The target is a putative pre-16S rRNA nuclease from Bacteria candidate phyla, possibly a single domain of the protein.

Target sequence: MRIMAIDYGKKRVGIAISDSLCVISQPLLTLKAKSQKDLIARLKCIIEENNVGFVIVGNPLSHKGELTEMSQEIHRFLKKFRTSIDIKVKLWDERFTSRYALKIMKDIGLKKQKDKIDQIAASIMLDEYLKSQPARTI

Starting design, a 68-residue minibinder: SRRKVELVRKALERFPGRDVDDVPEVIEVVENYSDEEVLAYLRRRFGGELSERRLRIMLFIMRFILEQ

Co-folded model of the target and the binder:
């Protein structure tokens, strides 16, 4: 089974997936959702097509670890997600890692397409999660 | 390719206190070994100056460049 990472946003949602051994992460796509209902339906298709067994969702806490309005929006999203899709989902702290890596990539001129930022951020977050696990996550 | 070598060189130079005198060797290691094996190599080479988190970010960026 694969692990999926979601970089949640109101307008754009970045998606990354792991390989079947849960060792590497890859950016998959960016979703431009018309509604939460549309987003969840599209996520269900991706989960099924890619044999996803576990989902992490980025939690953009403040520097001090405090909940933001976006963090509260993510919690509301998760309520609907859990009622619609029977899969294990976990919030993951992304405060520092994706921003640092994206800054370096931008500074060296690697990022040429702004529309892929969200799926790249999702892949950075998923990479950190996979490497933080002392054993397989299953 | 020469472009990938130059991008990897630029990426490595963004990390504090690093001079990399053999970027092709680093690339060969990244391309031919698992993440844990590459991280062990990077720890030996850079670990006195870089945290584990920064080594993992370094590896991520190099794999992204090399897989383009």
């Amino acid at each position: 089974m694969r692990i999926m990472a979601i970089d949640y946003g109101k307008k754009r949602v970045g998606i990354a997936i792991s390989d079947s051994l849960c060792v590497i992460s890859q950016p998959l796509l960016t979703l431009k959702a018309k509604s939460q209902k549309d987003l969840i339906a599209r996520l269900k298709c991706i989960i099924e097509e890619n044999n996803v067994g576990f989902v992490i969702v980025g939690n953009p806490l403040s520097h001090k670890g405090e909940l933001t309005e976006m963090s509260q929006e993510i919690h509301r999203f998760l309520k609907k997600f859990r009622t619609s899709i029977d899969i294990k989902v976990k919030l993951w702290d992304e405060r520092f890692t994706s921003r640092y890596a994206l800054k370096i990539m931008k500074d060296i001129g690697l990022k040429k397409q702004k529309d892929k930022i969200d799926q790249i951020a999702a892949s950075i977050m998923l990479d950190e999660y996979l490497k933080s696990q002392p054993a397989r996550t299953i | 390719s020469r472009r990938k070598v130059e991008l990897v060189r630029k990426a490595l130079e963004r990390f504090p206190g690093r001079d990399v005198d053999d970027v092709p060797e680093v690339i060969e290691v990244v391309e031919n070994y698992s993440d844990e094996e590459v991280l062990a190599y990077l720890r030996r080479r850079f670990g006195g100056e870089l945290s584990e988190r920064r080594l993992r970010i370094m590896l991520f960026i190099m794999r992204f460049i090399l897989e383009q």

The site spans a helical surface of the target, where hydrophobic Ile104, Ile108, Ile120 and Ile124 lie among charged residues such as Asp107, Lys116 and Asp127, together with neighboring loops and a short strand. The starting binder meets the target through its first and fourth helices.

All structures here are predicted, and every binding outcome is inferred from them rather than measured. Each candidate mutates the incumbent, the best design so far, and is compared with it.

## Candidate 1: position 13

Mutating Glu13 to Asn in the binder's first helix is predicted to be beneficial. Neither side chain holds a steady contact with the target, so although a negative charge is removed, the contacts do not explain the gain. This candidate becomes the incumbent.

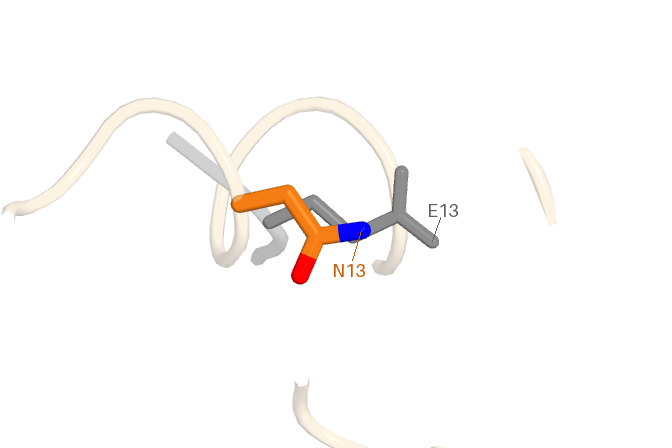
Glu13 to Asn, with no target residue nearby; close-ups show old side chains in gray, new ones in orange and target residues in blue. Each close-up shows one of several predicted models, with close polar atoms joined by dashes; the description keeps to bonds found in a majority of the models.

## Candidate 2: positions 15 and 53

Phe15 to Tyr with Arg53 to Ser ranks worse. In the incumbent, Phe15 rests against target Tyr100 and Ile104, while Arg53, in the fourth helix, hydrogen-bonds to target Thr97 and the Arg95 backbone. Serine may lack that reach, but the candidate has no reliable pose in which to check.

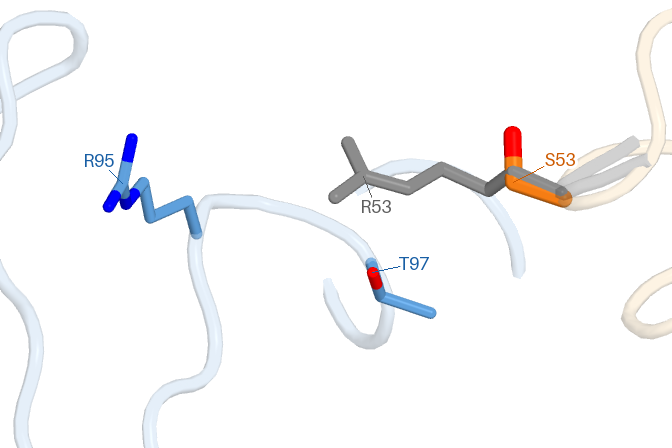
Arg53 to Ser, overlaid on the earlier pose, with target Arg95 and Thr97.

## Candidate 3: positions 54 and 61

Arg54 to Tyr and Ile61 to Leu are together predicted to be deleterious. Arg54 lies against target Tyr100, and Ile61 against Ile104 and Met105. Leucine is equally hydrophobic but branches differently, which could disturb the fit. The new pose is uncertain, and either mutation could be responsible.

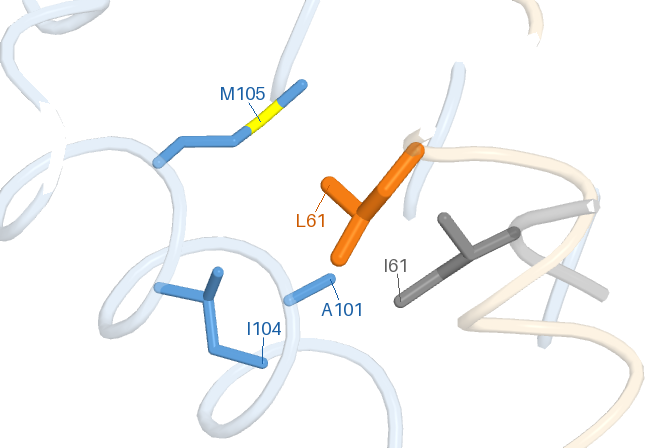
Ile61 to Leu, with target Ala101, Ile104 and Met105.

## Candidate 4: positions 35 and 64

Combining Asp35 to Asn with Phe64 to Asn ranks far worse. Asp35, in the third helix, forms a salt bridge with target Lys131 but sits near the like-charged Asp127. Phe64, in the fourth, touches target Met105 and Leu110, nonpolar partners poorly suited to an amide. No dependable pose emerges, and the two effects cannot be separated.

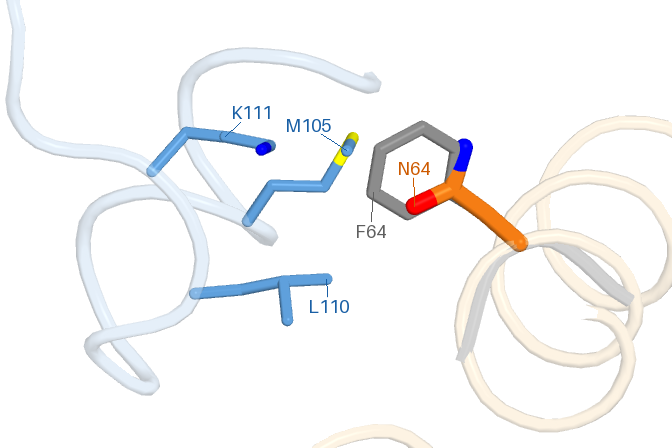
Phe64 to Asn, overlaid on the earlier pose, with target Met105, Leu110 and Lys111.

## Candidate 5: positions 36 and 67

With Glu36 to Met in the third helix and Glu67 to Ser in the fourth, the binder is predicted to bind far more tightly. Neither position steadily touches the target before or after. Elsewhere, binder Leu7 gains target Leu110, and Asp35 leaves both Asp127 and Lys131. The benefit may be indirect, perhaps from shedding negative charge. Both mutations are carried forward.

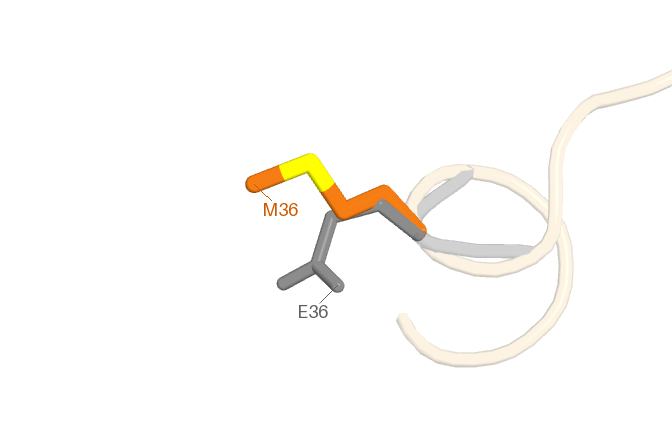
Glu36 to Met, with the old binder overlaid on the new pose and no target residue nearby.

## Candidate 6: positions 14, 15 and 60

Arg14 to Lys, Phe15 to Val and Phe60 to Leu together rank far worse. Lys14 preserves the salt bridge to target Asp107. Val15, however, loses target Tyr100 and Ile104, and Leu60, in the fourth helix, keeps Ile124 but loses Ser123 and Asp127. Reduced packing is a plausible cause, though no single mutation is isolated.

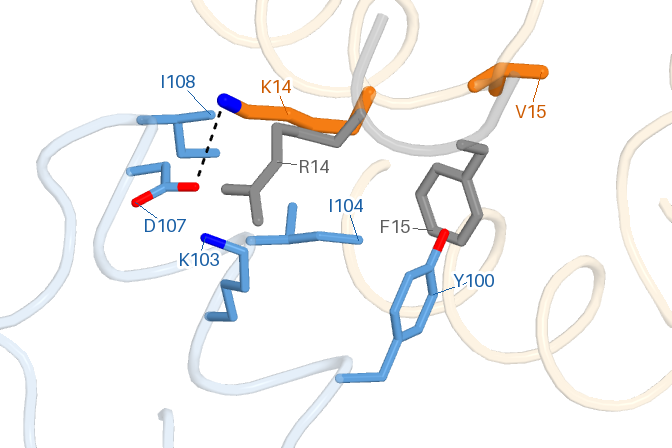
Arg14 to Lys and Phe15 to Val, with target Tyr100, Lys103, Ile104, Asp107 and Ile108.

## Candidate 7: position 64

Phe64 to Gly alone is predicted to be strongly deleterious. The incumbent's ring nestles among target Leu110, Lys116, Ile117 and Ile120, and without it the binder cannot be placed reliably. Glycine offers nothing to bury and also tends to destabilize helices.

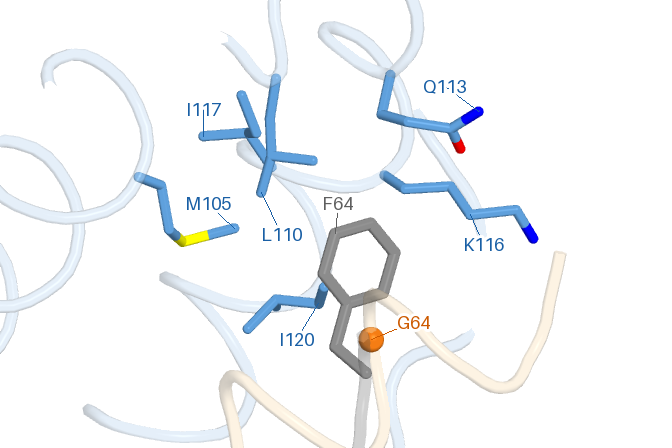
Phe64 to Gly, with target Leu110, Lys116, Ile117 and Ile120.

## Candidate 8: positions 12 and 60

Pairing Leu12 to Val with Phe60 to Ile ranks far worse. Position 12, in the first helix, has no lasting target contact either way. Ile60 retains target Ser123 and Asp127 but loses Ile124, while binder Phe64 slips off Leu110. Looser packing may matter, as may valine's weaker preference for helices.

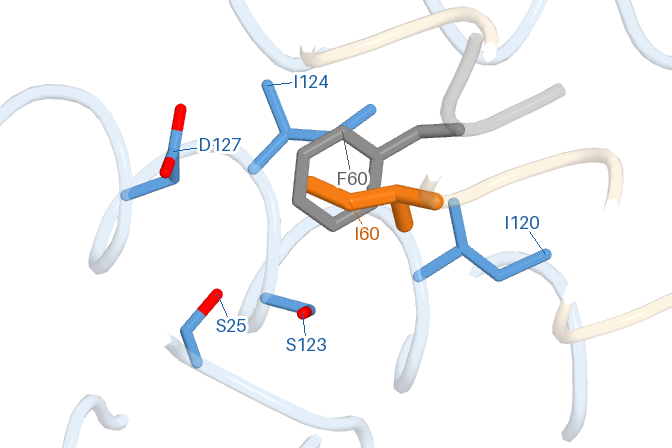
Phe60 to Ile, with target Ser123, Ile124 and Asp127.

## Candidate 9: positions 10 and 64

Much weaker binding is predicted for Lys10 to Gln with Phe64 to Leu. Lys10, in the first helix, lies against target Ile108, and Phe64 occupies the patch around Ile120. Leucine may be too small to replace the ring, but the pose is unresolved and Gln10 could contribute.

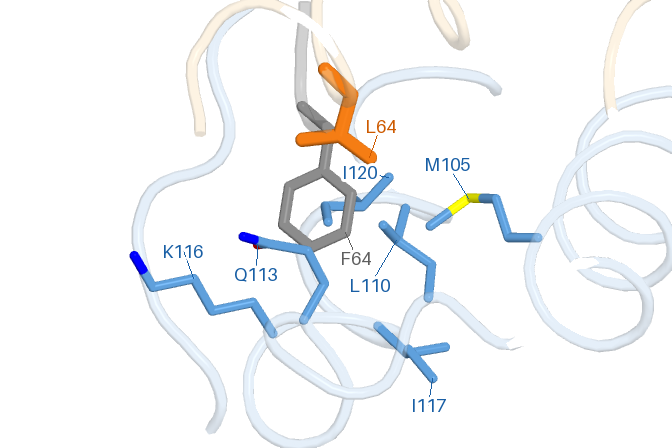
Phe64 to Leu, with target Leu110, Lys116, Ile117 and Ile120.

## Candidate 10: positions 35 and 60

Asp35 to Asn with Phe60 to Ile ranks better. Asp35 has no steady partner in the incumbent, whereas Asn35 hydrogen-bonds to target Asp19 and touches Val23 and Ile24. A neutral amide can donate a hydrogen bond to a carboxylate that would repel aspartate. Ile60 exchanges target Ile124 for Ile24 and Pro27, and binder Met36 and Arg56 both reach Val23.

This is the new incumbent. Each mutation appeared earlier in a losing pair, so a pair's outcome says little about either member alone.

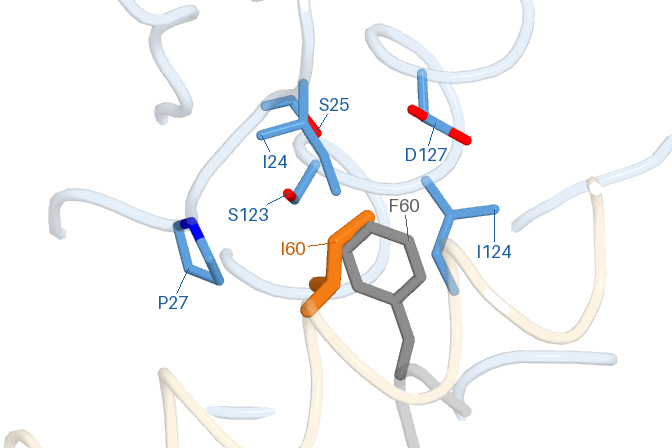
Phe60 to Ile, with target Ile24, Pro27, Ser123, Ile124 and Asp127.

## Candidate 11: positions 35 and 54

Returning Asn35 to Asp while changing Arg54 to Lys is predicted to be strongly deleterious. Asp35 keeps target Ile24 but loses Val23 and the hydrogen bond to Asp19, as charge repulsion would suggest. Lys54 only grazes target Tyr100, to which arginine hydrogen-bonds. Either loss could account for the result.

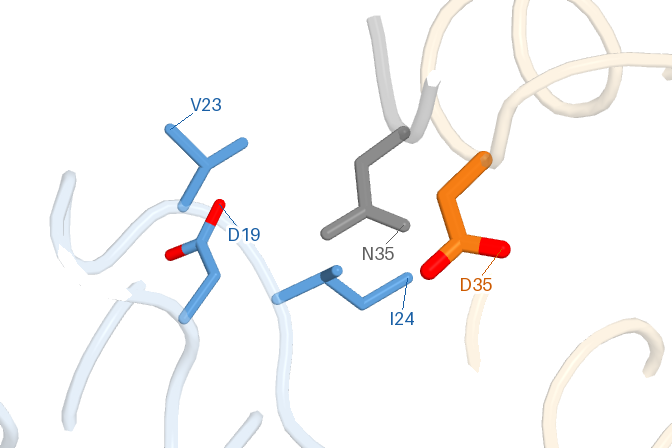
Asn35 to Asp, with target Asp19, Val23 and Ile24.

## Candidate 12: positions 59 and 64

Leu59 to Arg with Phe64 to Leu ranks far worse. Arg59, in the fourth helix, keeps target Ile24 and adds a hydrogen bond to the Ser25 backbone. Leu64 holds target Lys116 and Ile120 but misses Pro27 and Met105, which the ring reaches, and binder Asn35 loses Asp19. The new bond apparently does not offset these losses.

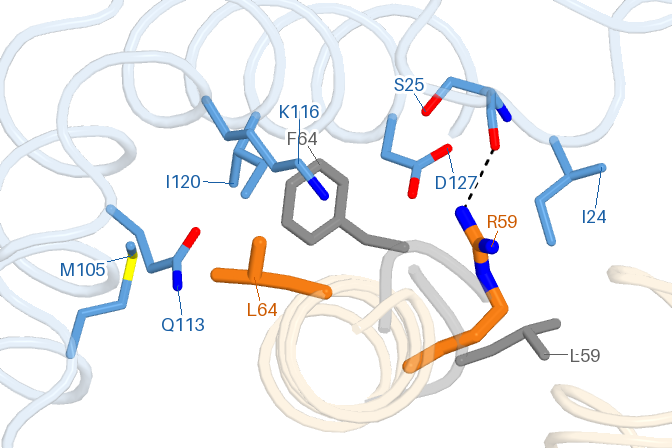
Leu59 to Arg and Phe64 to Leu, with target Ile24, Ser25, Met105, Lys116 and Ile120.

## Candidate 13: positions 11, 59 and 65

Ala11 to Leu, Leu59 to Phe and Ile65 to Leu are jointly predicted to be beneficial. Phe59 keeps the contact with target Ile24. Positions 11 and 65, in the first and fourth helices, still only brush target Ile108, with Leu11 now also near Ile104 and Leu65 near Leu110. Binder Arg63 gains a hydrogen bond to the target's Ser25 backbone, though Arg54 loses its bond to Tyr100. Fuller hydrophobic coverage may explain the gain, and all three mutations are kept.

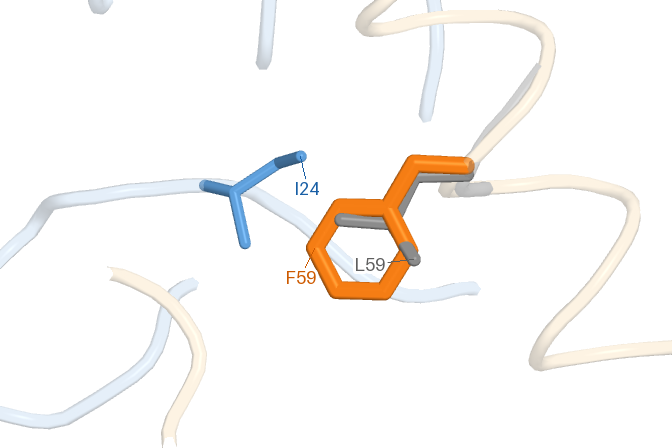
Leu59 to Phe, with target Ile24.

## Candidate 14: position 26

Val26 to Ser, in the binder's second helix, ranks far worse. Neither residue steadily contacts the target, yet binder Asn35 loses Asp19, and Met36 and Arg56 lose Val23. Valine may support the binder's own fold, which a small polar side chain could loosen.

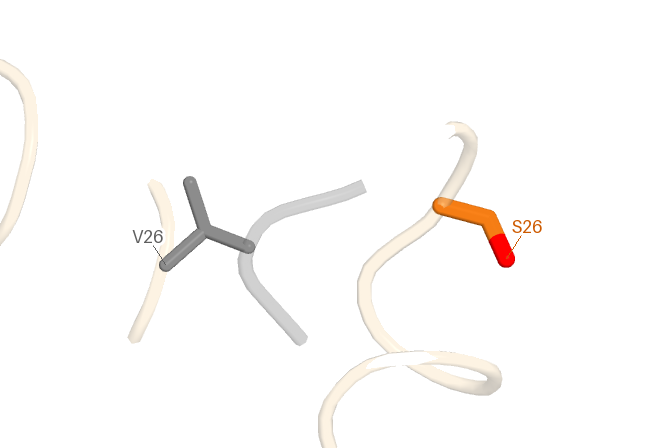
Val26 to Ser, with the old binder overlaid on the new pose and no target residue nearby.

## Candidate 15: position 64

On this incumbent, Phe64 to Gly is predicted to bind more weakly. Packing against target Pro27, Lys116 and Ile120 gives way to a backbone hydrogen bond with Lys116, and binder Asn35 loses Asp19. The polar contact seems a poor substitute for the ring.

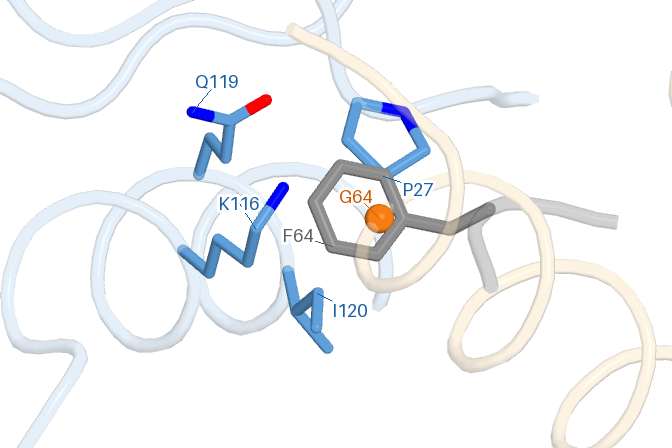
Phe64 to Gly, with target Pro27, Lys116, Gln119 and Ile120.

## Candidate 16: positions 12 and 15

Leu12 to Val with Phe15 to Leu ranks worse. Position 12 again has no steady target partner, and Leu15 fails to hold target Ile104 as phenylalanine does. Binder Leu11 settles against Ile104, apparently without making up the difference. Val12 may also contribute through the fold.

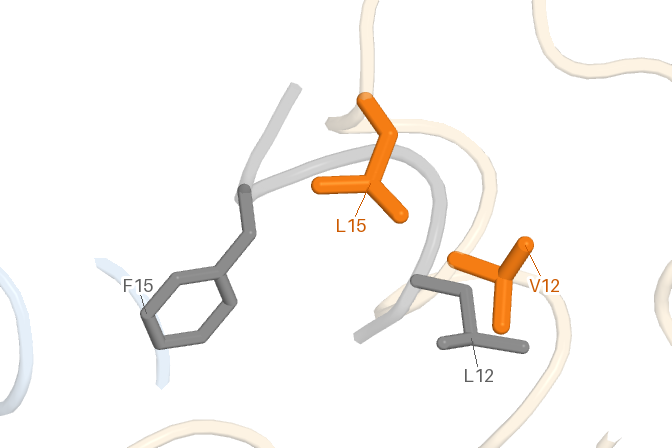
Leu12 to Val and Phe15 to Leu, with the old binder overlaid on the new pose and no target residue drawn.

## Candidate 17: positions 15 and 64

Phe15 to Leu with Phe64 to Gly is predicted to be deleterious. Leu15 loses target Ile104, and Gly64 trades packing on Pro27, Lys116 and Ile120 for a backbone hydrogen bond to Lys116. The pose shifts, consistent with the rings helping to position the binder.

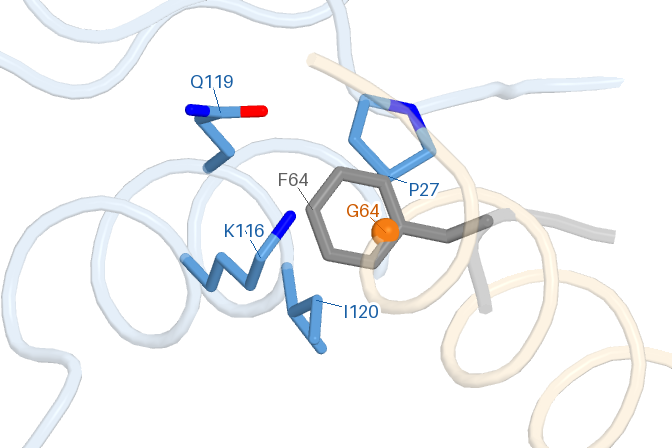
Phe64 to Gly, with target Pro27, Lys116, Gln119 and Ile120.

## What the predictions favor

The best design is candidate 13, which ranks far better than the start and has a confidently predicted interface. It carries Ala11 to Leu, Glu13 to Asn, Asp35 to Asn, Glu36 to Met, Leu59 to Phe, Phe60 to Ile, Ile65 to Leu and Glu67 to Ser.

Final sequence: SRRKVELVRKLLNRFPGRDVDDVPEVIEVVENYSNMEVLAYLRRRFGGELSERRLRIMFIIMRFLLSQ

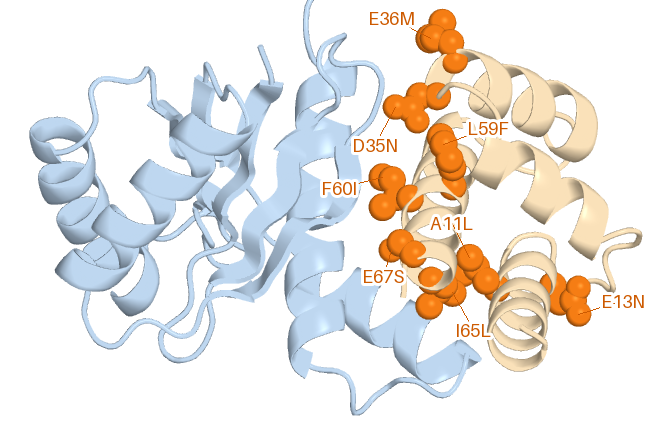
The final complex, with the target in pale blue, the binder in pale orange and mutated side chains as orange spheres.

The predictions favor a broad hydrophobic face. The clearest case is binder Phe64, against target Pro27, Lys116 and Ile120, since every candidate replacing it ranks worse. Phe15 on target Ile104 also appears preferred, although it is never mutated alone. Binder Ile57, Ile60 and Ile61 supply aliphatic packing between them, while Phe59 and Met36 cover target Ile24 and Val23.

Around this face, the modelled interface pairs the target's acids with hydrogen-bond donors or positive charges: binder Asn35 with Asp19, Arg14 with Asp107, Arg56 with Asp127 and Arg53 with Glu128. The predictions argue against smaller or more polar replacements at binder positions 15 and 64, an acid at 35 facing target Asp19, and serine in place of Val26, which matters even without a steady target contact.